# Minibinder design review: SigE

The target is the bacterial ECF RNA polymerase sigma factor SigE.

Target sequence: MRTCSEDIREDKLAEMARQDNPVAMKTLYNHYVRYLTAICSRYIDNEDDVRDVLQDAFLKIFSSIDKFTYLGEGSLKSWLAKVTVNETLRFIKRNGRLDFVSLEKENIDIEDDEPELDNIPISEIHNMIRELKPGYRTIFNLYVFEEKSHKEIASILNIKESTSASQLHRAKAILADKIRKYQTLTPYAR

Starting binder sequence: MSPVQKALASYLLLRLIFADDNEEAREDFRKVYQALQNGEMPEEVEEIIKKYGLSFEELFERAARQ

In silico complex, binder last:
């Protein structure tokens, strides 16, 4: 049976959630939980921690929905993502997981050549991102997925802009190396 | 996602990571990537696909030539 194709009215859903309407809060949770879980999972590699952060994110969402201003289609989704990223970053900072690897300590000779832009499943790329050390992974996510500048990342993480830039550069080099190795070992990589 | 959509998403993600696209193109590619990950194809995204010639056939041909 084809489901009615009515889209969720973000403005109505947000207004009902502001009034602590239980149906609206459940609808919001059910509709967005997978999307927000995917966001947390880009930053955090431990599944139990992802569940904990997601729970905290929804608690924050429900307690802060009165601060959301509807600005058109997609604005609620964007606001939910912002709250969730902020809660994810709070978790990461609180647990002392950000240890920015010294470039002198990494004695691996990693080439800065760009890999071929095909012949790798998206799921493998996501796994390689999750394999990055937490500092690299956090900066990578903020730059690539959250569209933050190095200046903004520096402010968010309380680091220098140069640190943000050098860690991102290294993270990309590590990913390029992983991708090239995958392409060499996979049928018809080139 | 269909296999073709997965291939496009992979290509766009790699491009977002490694290519030197300008800010407008990067924002456009991010929108397409996000829509594919969510199983969506809004009209705006279809227009972006046409704007940059991101046809499924071209992507398969490029993969086959390598």
């Amino acid at each position: 049976m084809r489901t009615c194709s009515e889209d969720i009215r973000e403005d109505k859903l947000a207004e009902m959630a502001r009034q602590d309407n239980p149906v609206a809060m459940k609808t919001l949770y059910n509709h967005y939980v997978r999307y927000l879980t995917a966001i947390c999972s880009r930053y955090i590699d431990n599944e139990d921690d992802v569940r904990d952060v997601l729970q905290d994110a929804f608690l924050k969402i429900f307690s802060s929905i009165d601060k959301f201003t509807y600005l058109g289609e997609g604005s609620l989704k964007s606001w939910l993502a912002k709250v969730t990223v902020n809660e994810t970053l709070r978790f990461i900072k609180r647990n002392g997981r950000l240890d920015f690897v010294s470039l002198e300590k990494e004695n691996i000779d990693i080439e800065d050549d760009e890999p071929e832009l095909d012949n790798i499943p998206i799921s493998e790329i996501h796994n390689m991102i999750r394999e990055l050390k937490p500092g690299y992974r956090t900066i990578f996510n903020l730059y690539v997925f959250e569209e933050k500048s190095h200046k903004e990342i520096a402010s968010i993480l309380n680091i220098k802009e140069s640190t943000s830039a050098s860690q991102l550069h290294r993270a990309k080099a590590i990913l390029a190396d992983k991708i090239r190795k995958y392409q060499t070992l996979t049928p018809y990589a080139r | 996602m269909s296999p073709v959509q997965k291939a496009l998403a992979s290509y766009l993600l790699l491009r977002l990571i490694f290519a030197d696209d300008n800010e407008e193109a990067r924002e456009d590619f991010r929108k397409v990537y996000q829509a594919l990950q969510n199983g969506e194809m809004p009209e705006e995204v279809e227009e972006i696909i046409k704007k940059y010639g991101l046809s499924f056939e071209e992507l398969f041909e490029r993969a086959a030539r390598q």

All structures and binding outcomes here are computed, not measured.

## 1. L13T/Q66K

Binder Leu13, in helix 1, rests against target Ile122, Ile125 and Phe145, while the terminal Gln66 only grazes the target. Looking at L13T/Q66K, the predicted binding verdict is strongly unfavorable. The variant has no reliable placement on the target. A short, polar threonine probably suits this hydrophobic patch poorly, though Q66K may contribute. The starting sequence remains the working design.

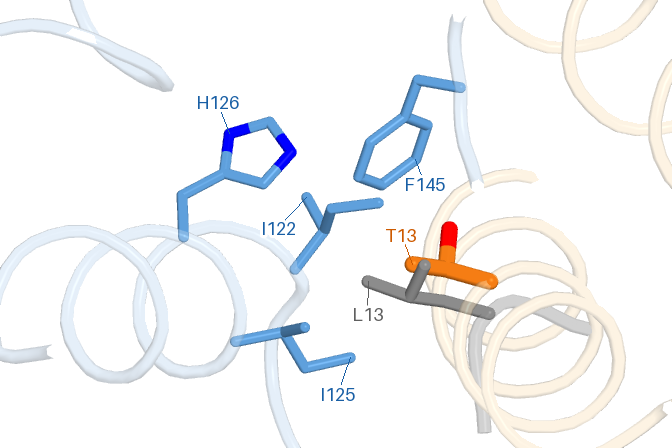
L13T near target Ile122, Ile125, His126 and Phe145, with the old side chain gray, the new one orange and target residues blue. Throughout, dashed lines are the polar contacts of just the one model drawn; the description keeps to bonds found in a majority of the models.

## 2. Y11R/L13A

Binder Tyr11 lies against target Leu117, and Leu13 covers the patch around Ile122. Once Y11R/L13A is introduced, the modelled interaction weakens sharply. Again, no dependable pose emerges. Both failed designs shorten Leu13, suggesting that its bulk matters, although a charged arginine beside Leu117 could also hurt. Neither edit is kept.

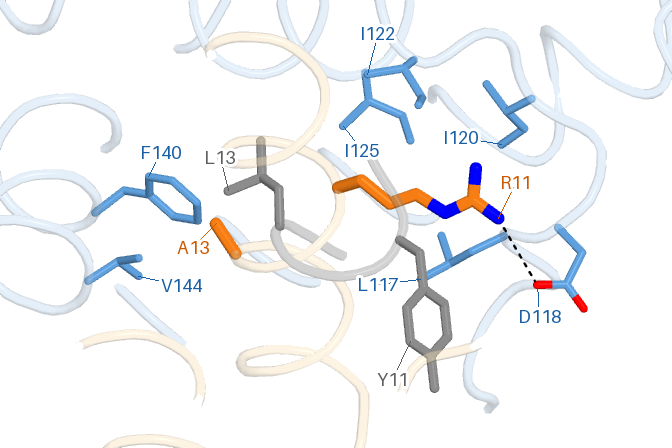
L13A and Y11R with target Leu117, Asp118, Ile120, Ile122, Ile125, Phe140 and Val144.

## 3. Q34Y/A63E

Binder Gln34, in helix 2, brushes target Tyr35, and Ala63, in helix 4, has no consistent partner. Following Q34Y/A63E, the binder is expected to bind about as tightly as the working design. Tyr34 skims target Arg42 and Phe145, and Glu63 just reaches Asp118. Such marginal contacts apparently add little, and the edits are dropped.

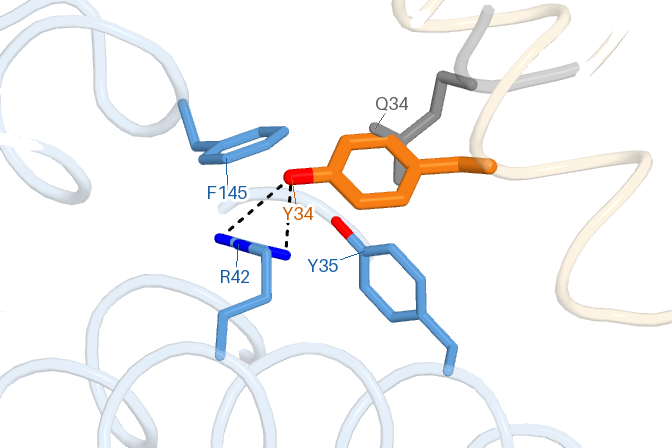
Q34Y with target Tyr35, Arg42 and Phe145.

## 4. E40A/R62H

Binder Glu40, in a loop, forms a salt bridge with target Lys77, and Arg62, in helix 4, grazes Asp118. For the E40A/R62H variant, predicted binding strength holds roughly steady. Ala40 loses the bridge, while His62 sits against Asp118 and hydrogen-bonds to it. The changes may cancel, or neither may matter much. The working design stands.

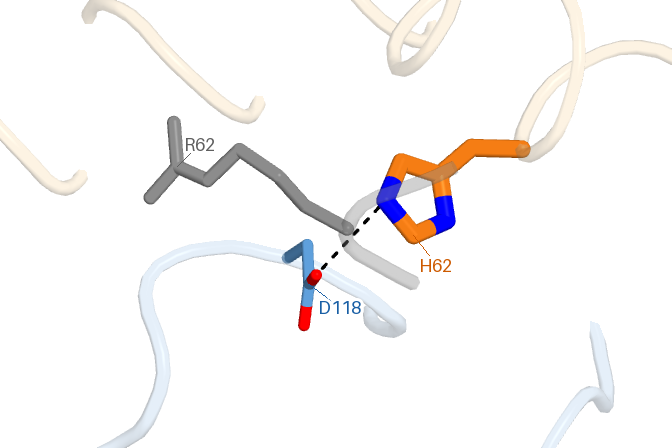
R62H beside target Asp118, with the old binder laid onto the new pose.

## 5. I17A/A19S/R30K

In binder helix 1, Ile17 contacts target Phe140 and makes a backbone hydrogen bond to Lys172, while Ala19 brushes Glu114. Arg30, in helix 2, forms a salt bridge with target Glu147. I17A/A19S/R30K renders the binder far less potent in the prediction. No trustworthy pose remains. Losing isoleucine's bulk against Phe140 is a plausible cause, but the other edits cannot be excluded. All three are discarded.

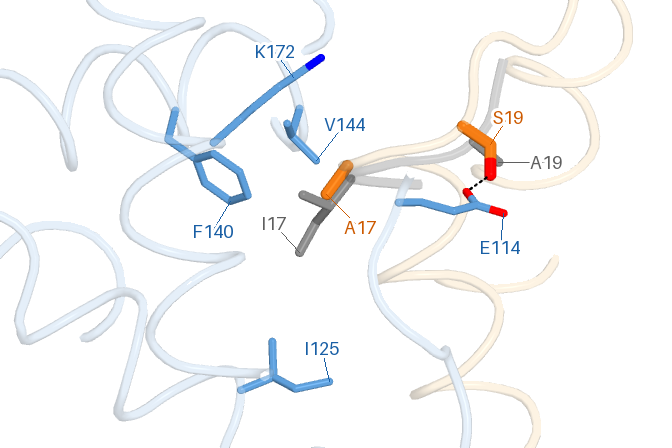
I17A and A19S with target Glu114, Ile125, Phe140, Val144 and Lys172.

## 6. E23P

Binder Glu23 begins helix 2 and has no lasting contact with the target. Against the working design, E23P is predicted to give a better binder. Pro23 makes no regular contact either, so the contacts do not explain the gain. Proline is often comfortable at the start of a helix and may stiffen the turn leading into it. E23P enters the working design.

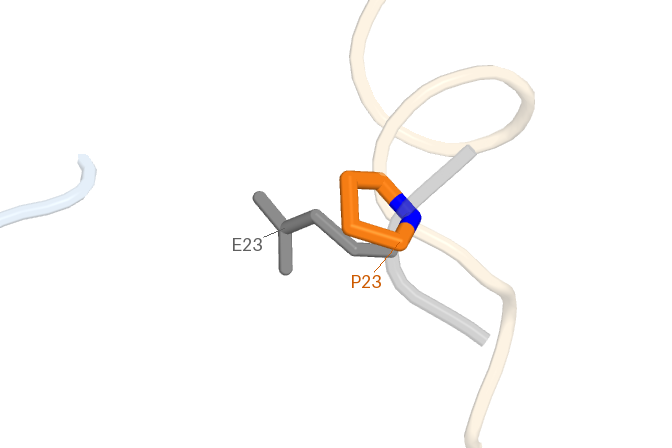
E23P, with no target residue close enough to be drawn.

## 7. A19I/N38D

Binder Ala19 now has no regular partner, and Asn38, in helix 2, leans on target Tyr35. Looking at A19I/N38D, the computed binding verdict is neutral. Ile19 reaches target Glu114 and Leu117, and Asp38 exchanges Tyr35 for a salt bridge with Lys77. Both changes are chemically reasonable, but exposed contacts may barely repay the cost of displacing water. Neither is carried forward.

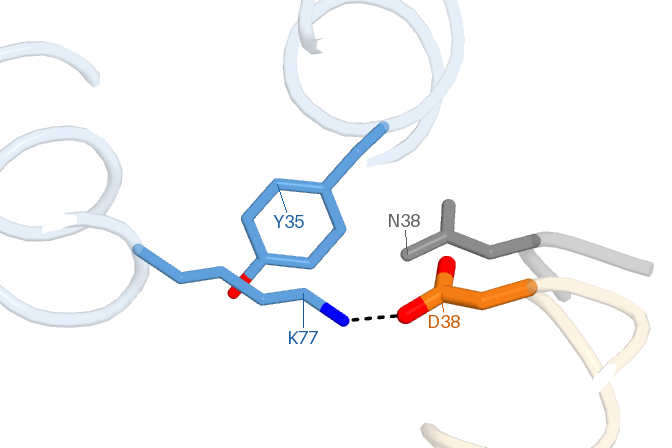
N38D with target Tyr35 and Lys77.

## 8. Y33F

Binder Tyr33, in helix 2, hydrogen-bonds to target His126 and lays its ring against Phe145. Once Y33F is introduced, the predicted interaction weakens greatly. Phe33 loses both contacts and meets Ile122 instead. Only a hydroxyl has been removed, which suggests that this group helps seat the ring between its polar and aromatic neighbors. Tyr33 stays.

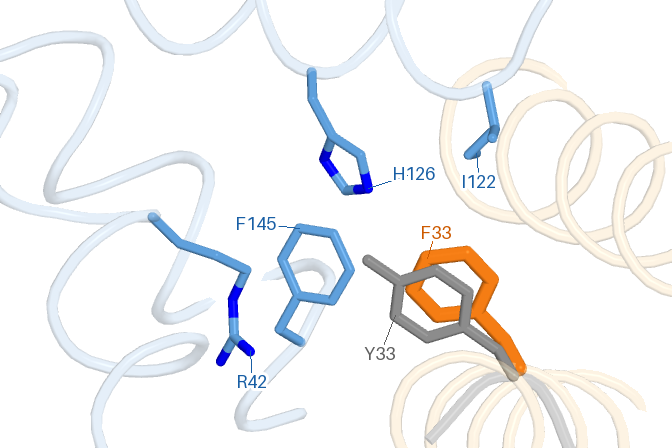
Y33F with target Arg42, Ile122, His126 and Phe145.

## 9. A35G

Binder Ala35, in helix 2, does not engage the target. Following A35G, the binder is predicted to bind about as tightly as before. Gly35 also stays out of the interface. Glycine usually destabilizes helices, but no cost is apparent here. With no gain, the edit is set aside.

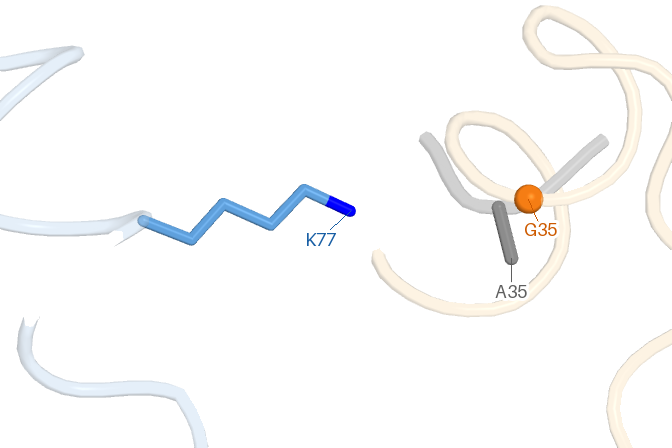
A35G near target Lys77.

## 10. A9E/L14S/Q37M

Binder Leu14, in helix 1, nestles against target Leu117 and Ile125. Ala9 grazes target Ile122, and Gln37 grazes Ile122 and His126. For the A9E/L14S/Q37M variant, predicted binding strength falls steeply.

Ser14 keeps Leu117 but loses Ile125, Glu9 stays marginal, and Met37 settles against Ile122. Elsewhere, binder Ser10 leaves Ile122 and moves its hydrogen bond from the backbone of target Ile120 to that of Leu117, while binder Phe18 loses Leu175. A small polar residue at 14 may let helix 1 slip, though no edit is isolated. The working design is unchanged.

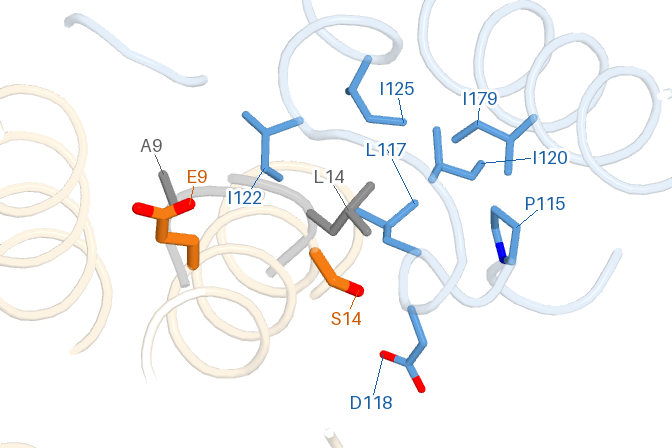
L14S and A9E with target Pro115, Leu117, Asp118, Ile120, Ile122, Ile125 and Ile179.

## 11. R26L

Binder Arg26, in helix 2, forms a salt bridge with Glu147 in a target loop. R26L renders the binder much less potent, as modelled. Leu26 finds no stable partner, and the binder shifts on the target. Arginine's reach and polar tip probably help position this end of the helix, and leucine supplies neither. Arg26 is retained.

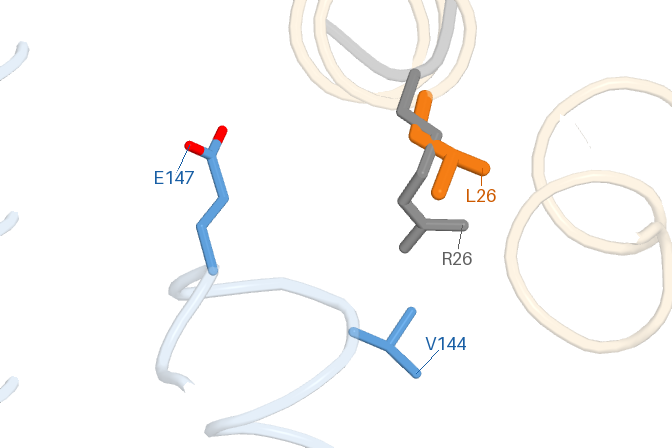
R26L with target Val144 and Glu147.

## 12. E27R/Q34E

Binder Glu27 and Gln34, both in helix 2, lack consistent target contacts in the working design. Against that design, E27R/Q34E is predicted to leave binding essentially unchanged. Arg27 brushes target Glu147, Glu34 brushes Tyr35, and binder Arg26 loses its salt bridge to Glu147. Arg27 may compensate, or Arg26 may matter for more than that bridge. The pair is not adopted.

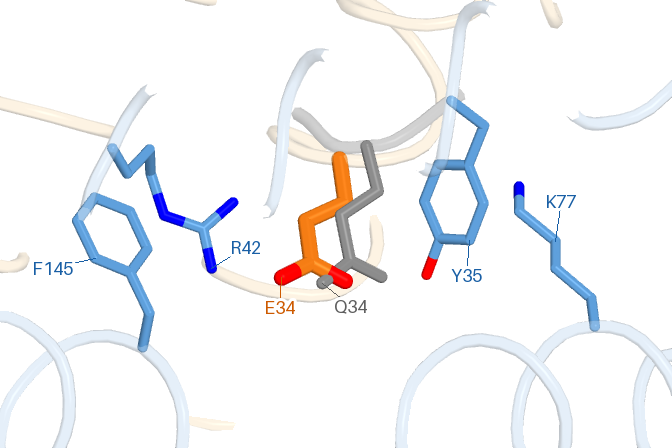
Q34E with target Tyr35, Arg42, Lys77 and Phe145.

## 13. Y11L/N22S/E27R

Binder Tyr11 lies against target Leu117, while Asn22, in the loop before helix 2, and Glu27 have no regular partners. Looking at Y11L/N22S/E27R, the predicted binding verdict is favorable.

Leu11 only skims Leu117, Ser22 stays clear of the target, and Arg27 rests against Glu147. The contacts of helix 1 also rearrange. Binder Leu13 trades target Phe145 for Phe140, Leu14 gains Ile179, and Ile17 takes over Leu175 from Phe18 while losing its backbone bond to Lys172. A snugger hydrophobic fit and a positive charge near Glu147 could both help, but no edit can claim the gain alone. All three join the working design.

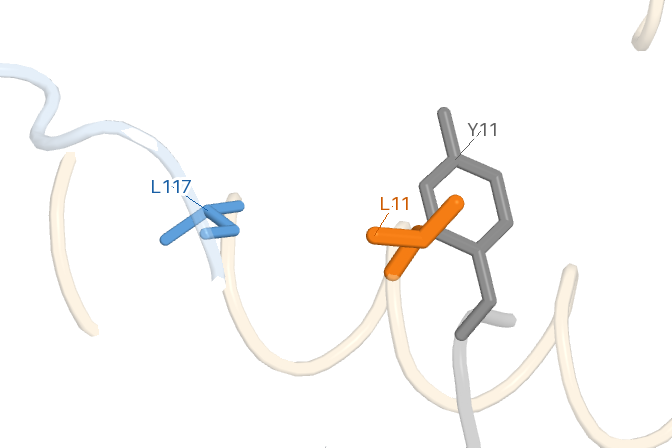
Y11L beside target Leu117.

## 14. A9G/L14F/R27M

Binder Leu14 now sits among target Leu117, Ile120, Ile125 and Ile179. Ala9 grazes target Ile122, and Arg27 contacts Glu147. Once A9G/L14F/R27M is introduced, the computed interaction weakens drastically. The binder has no convincing pose. Phenylalanine may overfill a pocket that suits leucine, although glycine could also loosen helix 1 and methionine removes the charge beside Glu147. None of the edits is kept.

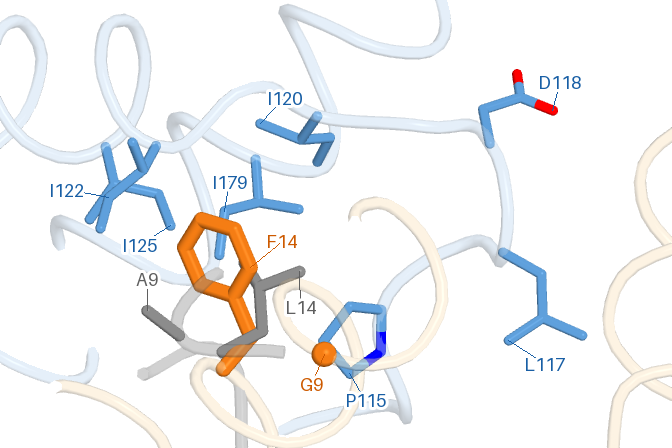
L14F and A9G with target Pro115, Leu117, Asp118, Ile120, Ile122, Ile125 and Ile179.

## 15. I17A/A19L

Binder Ile17 now contacts target Phe140, Leu175, Ala176 and Ile179, and Ala19 touches Glu114. Following I17A/A19L, the binder is expected to bind far less tightly. Its placement becomes uncertain. Both designs containing I17A fail this way, whereas the one containing A19I is neutral. That points to a hydrophobic gap left at position 17, though I17A is never tested alone. The working design stands.

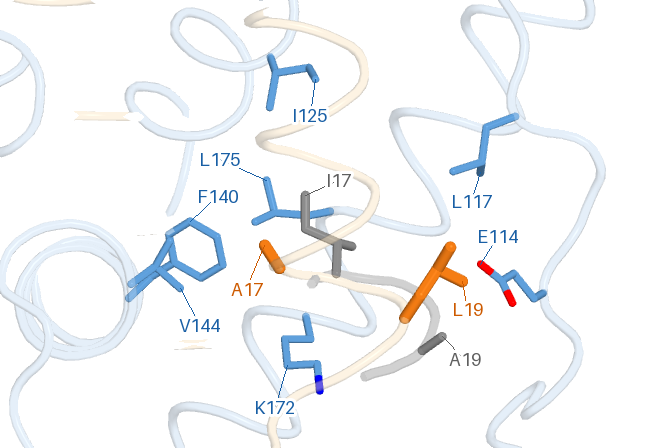
I17A and A19L, laid onto the earlier design's pose, with target Glu114, Leu117, Ile125, Phe140, Val144, Lys172 and Leu175.

## 16. R27K/K50R

Binder Arg27 lies against target Glu147, and Lys50, in helix 3, has no target partner. For the R27K/K50R variant, modelled binding strength drops sharply. Neither new residue holds a contact. Binder Leu13 also loses target Phe140, and Ile17 loses Leu175 and Ala176. Since charge is conserved, arginine's longer reach and flat tip may be what counts at 27, although K50R could act through the fold. Both edits are dropped.

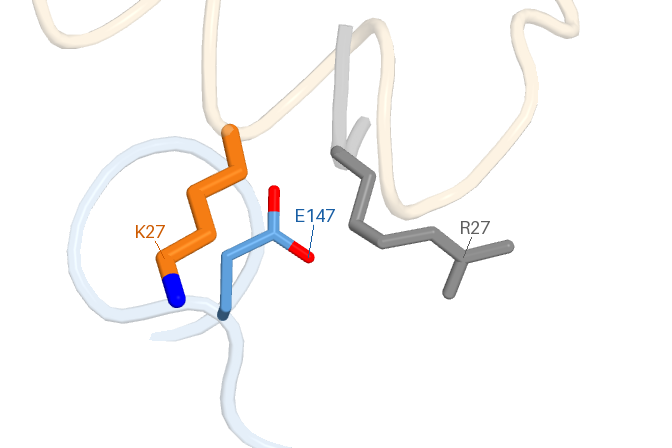
R27K beside target Glu147.

## 17. Q34E/F60E

Neither binder Gln34 nor Phe60, in helix 4, makes a lasting target contact. Q34E/F60E renders the binder more potent in the prediction. Neither glutamate engages the target, and binder Arg62 loses a hydrogen bond to the backbone of target Leu117, so the contacts do not explain the improvement. Q34E is also present in neutral design 12, which hints at F60E, but the backgrounds differ. Both edits enter the working design.

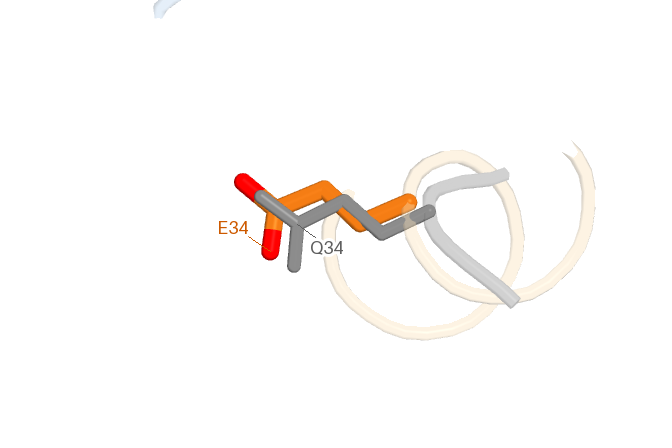
Q34E, with no target residue close enough to be drawn.

## The resulting design

The best design overall is design 17, which carries Y11L/N22S/E23P/E27R/Q34E/F60E. It is predicted to bind far better than the starting binder, and its interface is modelled with confidence.

Final binder sequence: MSPVQKALASLLLLRLIFADDSPEARRDFRKVYEALQNGEMPEEVEEIIKKYGLSFEELEERAARQ

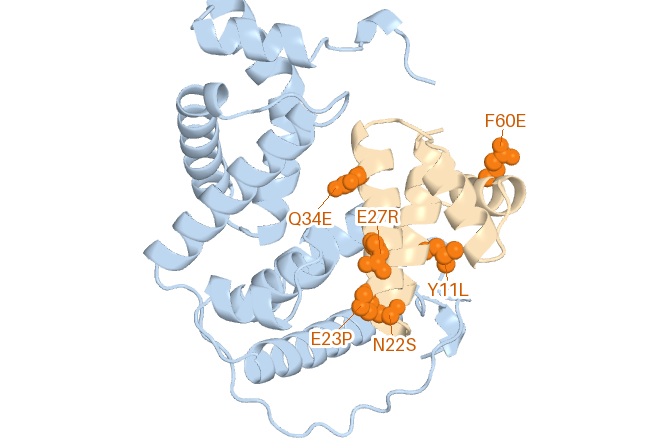
The whole final complex, with the target pale blue, the binder pale orange and side chains that differ from the start as orange spheres.

## What SigE wants from a binder

The predictions favor a hydrophobic face on binder helix 1, made of Leu13, Leu14, Ile17 and Phe18. It covers target Leu117, Ile120, Ile122, Ile125, Phe140, Leu175, Ala176 and Ile179, with binder Ser10 hydrogen-bonding to the Ile120 backbone alongside. Leucine-sized aliphatic side chains appear to suit 13, 14 and 17. Every design that shrinks one of them fares far worse, as does the one with phenylalanine at 14, though all carry other edits.

On helix 2, single edits give the clearest evidence, favoring Tyr33 over phenylalanine and Arg26 over leucine. In the final model, Tyr33 lies against target Ile122, His126 and Phe145, and Arg26 hydrogen-bonds to Tyr143 and the Lys148 backbone. Neither shows its earlier polar bond, so their value may extend beyond one pairing. Binder Phe29, never varied, covers target Val144 and Phe145. Arginines at 27 and 30 suit the acidic loop around Glu147, and lysine should not be assumed to replace them.

At the edges, binder Asp21 and Arg65 form salt bridges with target Lys172 and Asp118, but neither is tested. Designs that add peripheral contacts at 19, 38 or 62 bring no net predicted gain. The predictions instead favor preserving the hydrophobic face, Tyr33 and the helix 2 arginines while refining positions outside the interface, as with proline at the start of helix 2.